Engineer: The target is a histidine kinase/HSP90-like ATPase domain-containing protein from an unclassified Candidatus Riflebacteria, possibly just one domain of it: MDSHIQDMRKDELSLHMRIPADRCYLANALMTLDGICEHFSVEESSRDRIKVALETALIGSIELSYLKAQGLFDLKFSVFKDKLQITVEDFMLNDQIALIESPTVEQVREKLDPVLGLSDNFVFLKESGRNSCYSMQFNLAVVE

The starting binder is a nanobody: EVQLVESGGGLVQAGGSLRLSCVASGITIENDLMAWYRQPPGNERDWVATIKGSLTYYADSVKGRFTVSRDNAKNTLYLQMNSLEPEDTATYYCWDIYPDIWGQGTLVTVSS

Here is the predicted structure of the unmutated complex.
Amino acid sequence: MDSHIQDMRKDELSLHMRIPADRCYLANALMTLDGICEHFSVEESSRDRIKVALETALIGSIELSYLKAQGLFDLKFSVFKDKLQITVEDFMLNDQIALIESPTVEQVREKLDPVLGLSDNFVFLKESGRNSCYSMQFNLAVVE
Amino acid sequence: EVQLVESGGGLVQAGGSLRLSCVASGITIENDLMAWYRQPPGNERDWVATIKGSLTYYADSVKGRFTVSRDNAKNTLYLQMNSLEPEDTATYYCWDIYPDIWGQGTLVTVSS
Repeated sequence: MDSHIQDMRKDELSLHMRIPADRCYLANALMTLDGICEHFSVEESSRDRIKVALETALIGSIELSYLKAQGLFDLKFSVFKDKLQITVEDFMLNDQIALIESPTVEQVREKLDPVLGLSDNFVFLKESGRNSCYSMQFNLAVVE
Repeated sequence: EVQLVESGGGLVQAGGSLRLSCVASGITIENDLMAWYRQPPGNERDWVATIKGSLTYYADSVKGRFTVSRDNAKNTLYLQMNSLEPEDTATYYCWDIYPDIWGQGTLVTVSS
């Protein structure tokens, strides 16, 4: 297993992180997004909208999951051709799976509804009450 | 006890206006990430508007007609609804994402 960095153009990024699905680590995800937006000179209003969307998605997932158990987020940030794509997968740690009532697919969709409205594009990659995977995409407005 | 209580719903003619209130107790809502949702009769709850600090965002169906605002002195979130249409008929809920608290809802009926 190696970190194979393909030839990336200077206007591109692929960054993957795994964090606990805990309010304490939400700031880490948002600070990562801030750093990405700063690196690509993203306009403040665009950055703010993306941050509200990401915060809504992650907190919503935490509140559905963590009333009852610990979980993880796998986050992937991709910048390509002035677009930012954020892919979020949530899942529960195995040692607590038997103690948990899963949210319904409808509850998950309800919590993500604002994210759909804030995103330039949104796709469910795997729709499940417990282990959802989705992607939100934003056209970046940059400042010289 | 942490509570959100909506009020201000009622019957209004198409083209009319209403202002909904969401009063918070047990928490201070200043700068919180909050939203309004609505549930039309027989349908799922739909997102209406989000507020975080001074930032506001709206669903396309209400943009330009609805305005979300907050009064810190009254610990109250507002939804000003103008140019109401029959499809705006719904029970309106406020939501504070911290700590994931919903109000009981207030019914708005828009007659043609």

Where do they meet?

Analyst: On a helical surface mixing charged and hydrophobic residues. The binder's CDR loops cover target R23 and the stretch from D48 to E63, and reach K111 and L118. Its framework residues Y37, R45 and W47 lie along target E110 to G117. Numbering runs sequentially along each chain, with no antibody scheme. Every structure and effect on binding described here is predicted by computation, not measured.

Engineer: The starting design is the incumbent, the best so far. What happens with T50->A and Y57->R in CDR2, plus I97->G in CDR3?

Analyst: The variant ranks far lower, with no reliable placement on the target. In the incumbent, binder Y57 rests against target R49, V52 and L118, I97 meets target T56 and I59, and T50 makes only marginal contact. Arginine may repel target R49, and glycine removes a hydrophobic side chain, but their effects cannot be separated.

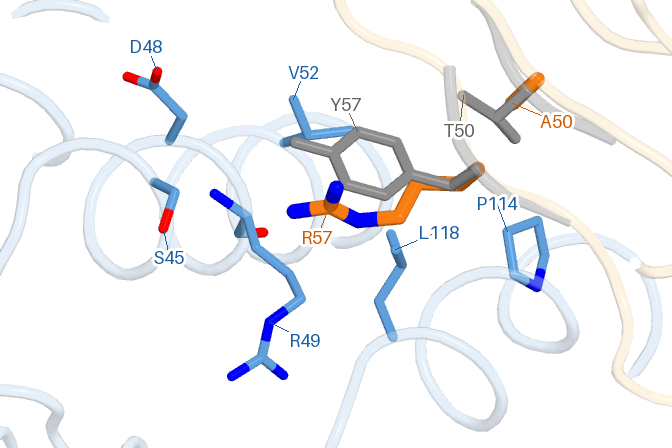
Y57->R and T50->A are overlaid on the incumbent's pose near target R49, V52 and P114, with old side chains gray, new ones orange and target residues blue. Only one of the repeated predictions is pictured each time, with dashes for its possible hydrogen bonds; the text follows the consensus of the predictions, so the two can differ.

Engineer: How about K52->P, Y57->L and I97->N?

Analyst: This scores far below the incumbent, and its position is uncertain. Proline cannot make the salt bridge from binder K52 to target E55, leucine lacks the aromatic ring, and asparagine makes a hydrophobic contact polar. Any of these could matter.

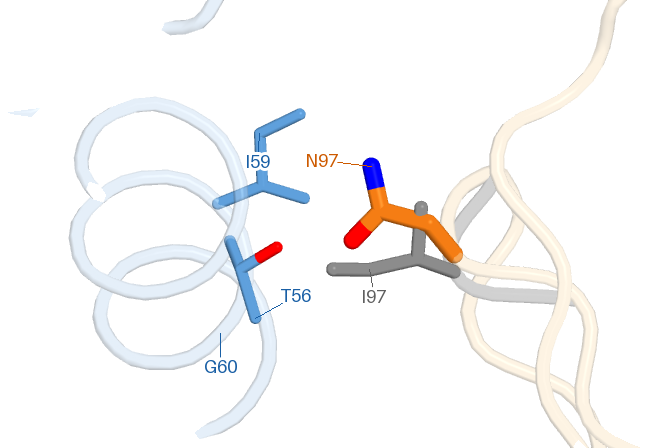
I97->N is overlaid on the incumbent's pose beside target T56, I59 and G60.

Engineer: And L33->T alone, in CDR1?

Analyst: It ranks much lower. Binder L33 leans against target E55, whereas the variant has no dependable docking. Threonine may be too short or too polar to fill that space.

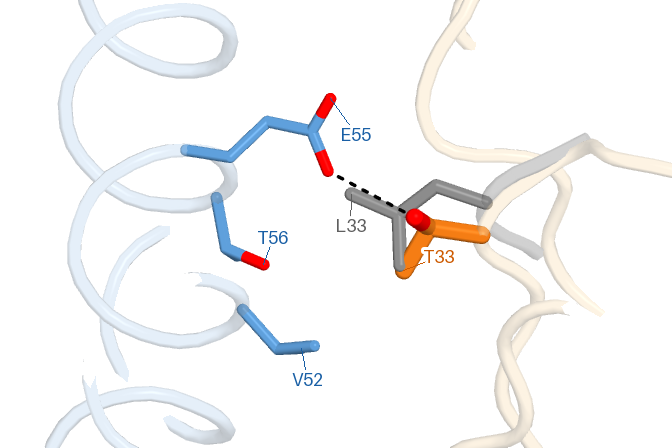
L33->T is shown with target V52, E55 and T56.

Engineer: What does Y98->H do in CDR3?

Analyst: It scores above the starting design and becomes the incumbent. The tyrosine lies against target R23 and I59. Histidine keeps the R23 contact, gives up I59 and hydrogen-bonds to target E63. That new polar pairing may explain the gain.

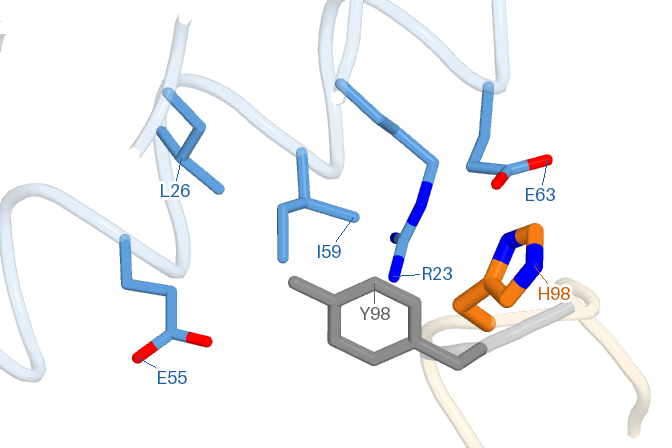
Y98->H appears among target R23, E55, I59 and E63.

Engineer: What about adding P99->Q next door?

Analyst: The variant ranks higher, so Q99 is carried forward too. Both proline and glutamine only graze target E63, and the changes lie nearby. Binder H98 trades its E63 bond and its packing against R23 for two hydrogen bonds, one from its backbone to target R23 and one to target E55. Binder I97 loses target T56. Removing proline's backbone constraint plausibly lets the loop settle differently.

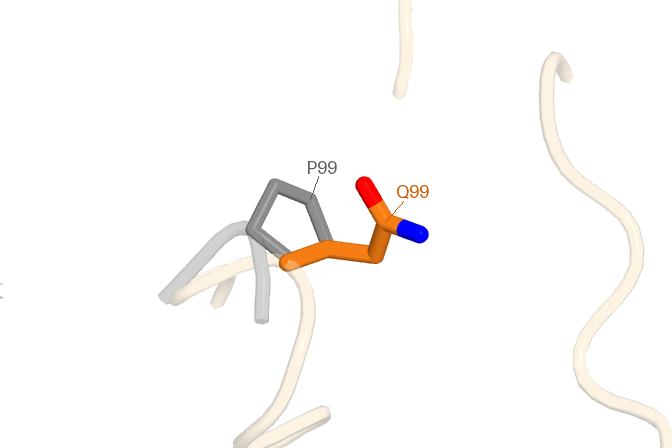
P99->Q is shown with no target residue close enough to draw.

Engineer: How does L55->I fare in CDR2?

Analyst: It scores far below the incumbent. Either side chain touches target D48, but the hydrogen bond from binder W47's backbone to target D113 disappears, as does a like-charge approach between binder E44 and target E106. Branching nearer the backbone may shift how the whole nanobody sits.

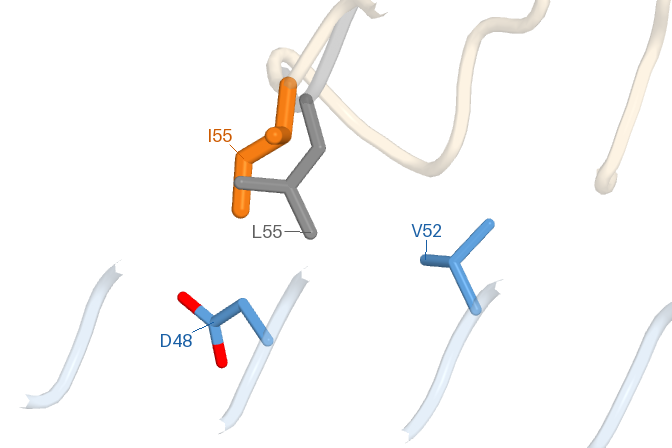
L55->I is drawn beside target D48 and V52.

Engineer: Suppose L55->V and Y57->H come with D100->E in CDR3.

Analyst: That ranks far lower, and no trustworthy arrangement emerges. In the incumbent, binder Y57 now also hydrogen-bonds to the backbone of target R49, while binder D100 forms a salt bridge with target K111. Histidine may not reach as far, glutamate moves the charge outward, and valine shortens the side chain facing target D48. No single cause is isolated.

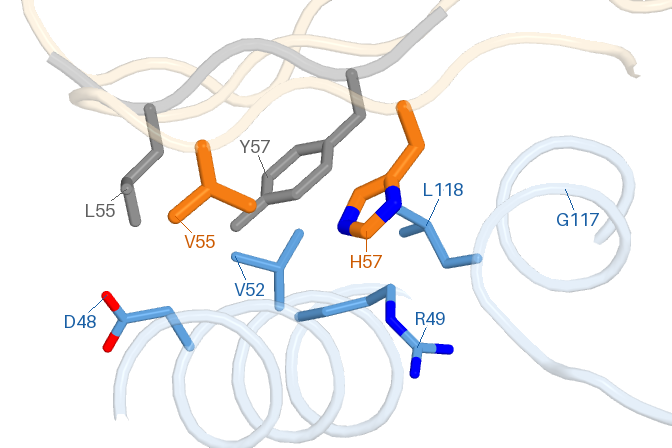
Y57->H and L55->V appear with target D48, R49, V52 and L118.

Engineer: And L55->A by itself?

Analyst: The variant scores far below the incumbent. Leucine's contact with target D48 gives way to no consistent contact, presumably because a methyl group cannot span the gap.

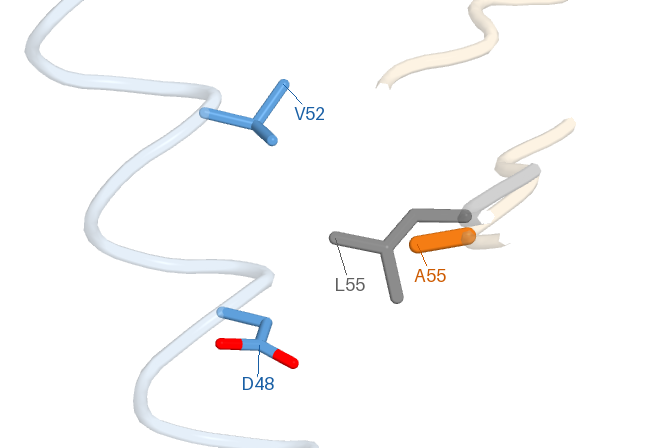
L55->A is shown near target D48 and V52.

Engineer: What of Y57->Q with W95->F and I97->G, the latter two in CDR3?

Analyst: Together they rank much lower, leaving the binding mode unresolved. The mutations remove the ring beside target R49, V52 and L118, shrink the one against target K111, and delete the side chain touching target I59. Lost packing is a likely cause, though each mutation's share is unknown.

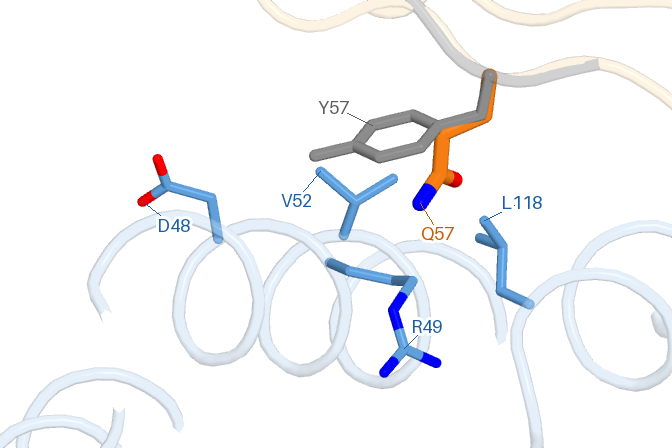
Y57->Q is superimposed on the incumbent's pose near target R49, V52 and L118.

Engineer: What does Y57->P do alone?

Analyst: It scores far below the incumbent, without a credible placement. Proline offers neither tyrosine's broad surface nor its hydroxyl, so it probably forfeits the packing and the bond to target R49. It may also distort the binder's backbone.

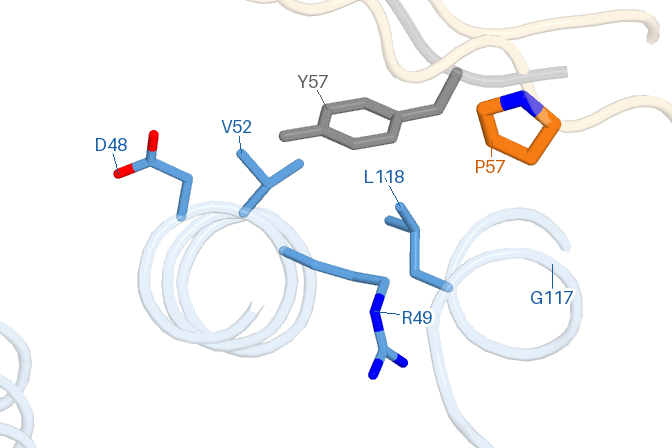
Y57->P is drawn with target R49, V52, G117 and L118.

Engineer: And L55->T?

Analyst: It ranks far lower. Threonine holds no lasting contact where leucine reaches target D48. Together with isoleucine and alanine, this suggests that both leucine's length and its shape matter.

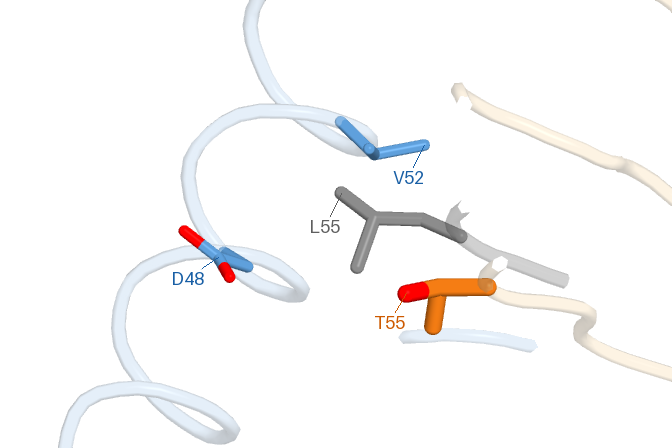
L55->T appears beside target D48 and V52.

Engineer: How does I97->F compare?

Analyst: The incumbent scores far above it. Isoleucine sits against target I59, while the variant cannot be placed with confidence. Phenylalanine is also hydrophobic, so its larger, flatter shape may be the problem.

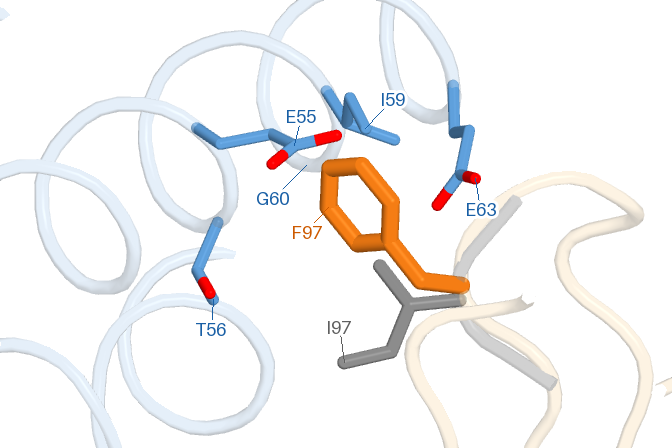
I97->F is overlaid on the incumbent's pose near target T56, I59 and G60.

Engineer: What about L33->M, W95->F and H98->Y together?

Analyst: This variant ranks higher and becomes the incumbent with all three. At binder position 33, methionine keeps target E55 and exchanges T56 for V52. Binder F95 only brushes target K111, where tryptophan makes fuller contact. The restored Y98 retains histidine's hydrogen bonds to target R23 and E55 and adds packing against E55 and I59. Flexible methionine and the larger ring at 98 may fit the helix more closely, but no mutation can take sole credit.

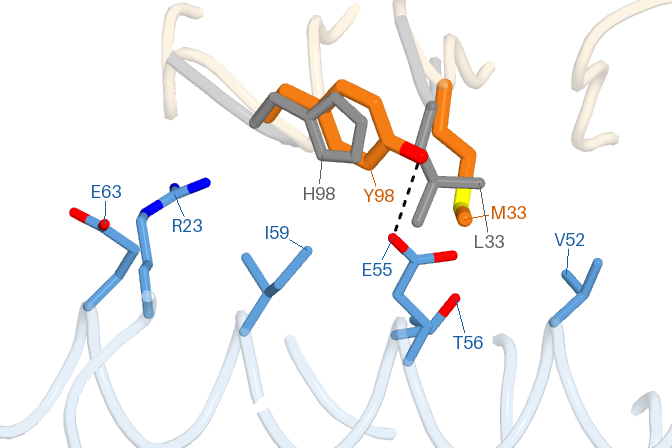
H98->Y and L33->M are shown among target R23, V52, E55 and I59.

Engineer: From there, what happens with T50->V, Y57->D and Y98->F?

Analyst: The result ranks far lower and has no well-defined docking. Aspartate replaces the ring against target V52 and L118 with a charge, and phenylalanine lacks the hydroxyl that probably bonds to target E55. Binder T50 only skims target V52 and P114, but valine's effect cannot be excluded.

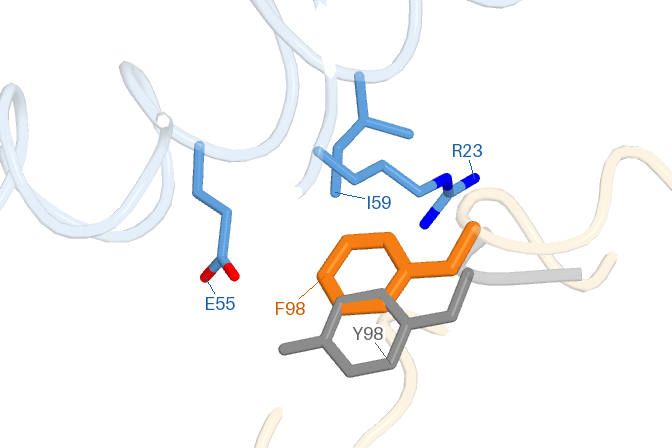
Y98->F is drawn with target R23, E55 and I59.

Engineer: And T50->I, K52->G and D100->L?

Analyst: They score far below the incumbent, with the complex left uncertain. The charges that pair with target E55 and K111 are both gone. That may outweigh any relief of repulsion between binder D100 and target E63, and added bulk at 50 could contribute.

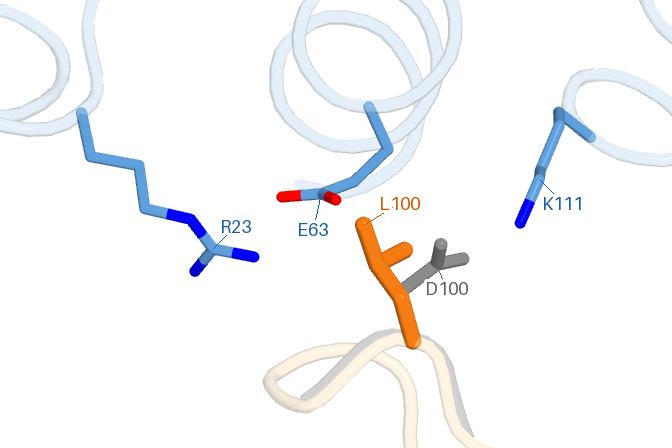
D100->L is superimposed on the incumbent's pose near target R23, E63 and K111.

Engineer: How about Y57->N alone?

Analyst: It ranks much lower, and its placement is unreliable. Asparagine can form hydrogen bonds, but it is probably too short to reach the backbone of target R49 while covering V52 and L118 as tyrosine does.

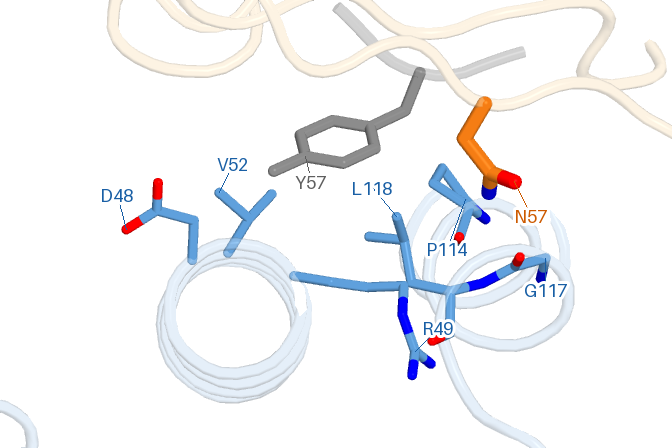
Y57->N appears with target R49, V52 and L118.

Engineer: Which design is best overall?

Analyst: The one carrying L33->M, W95->F and P99->Q, with tyrosine back at 98. It scores far above the start, and its interface is predicted with confidence: EVQLVESGGGLVQAGGSLRLSCVASGITIENDMMAWYRQPPGNERDWVATIKGSLTYYADSVKGRFTVSRDNAKNTLYLQMNSLEPEDTATYYCFDIYQDIWGQGTLVTVSS

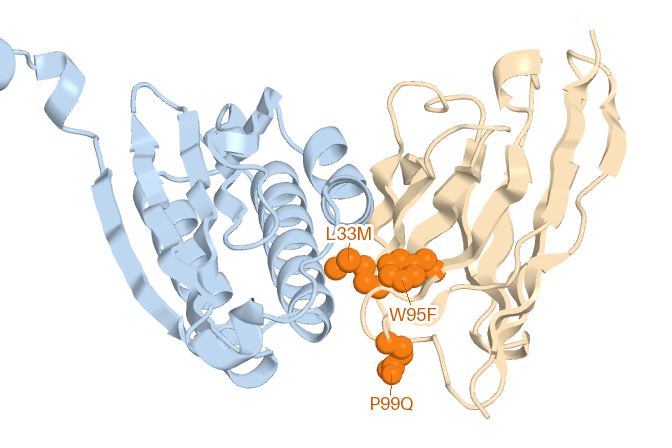
The final complex shows the target in pale blue and the binder in pale orange, with side chains that differ from the start as orange spheres.

Engineer: What does this target want from a binder?

Analyst: The predictions favor tyrosines that combine packing with hydrogen bonds: binder Y57 at target R49, V52 and L118, and binder Y98 at target R23, E55 and I59. They favor particular aliphatic shapes, with leucine at 55, isoleucine at 97 and methionine or leucine at 33, and they prefer glutamine to proline at 99.

The best design also keeps salt bridges from binder K52, D100 and R45 to target E55, K111 and E110, respectively, and rests framework Y37, W47 and W102 on target E110 to G117, though no variant isolates those contributions. The predictions argue against replacing Y57, against short or beta-branched residues at 55, and against threonine at 33 or phenylalanine at 97.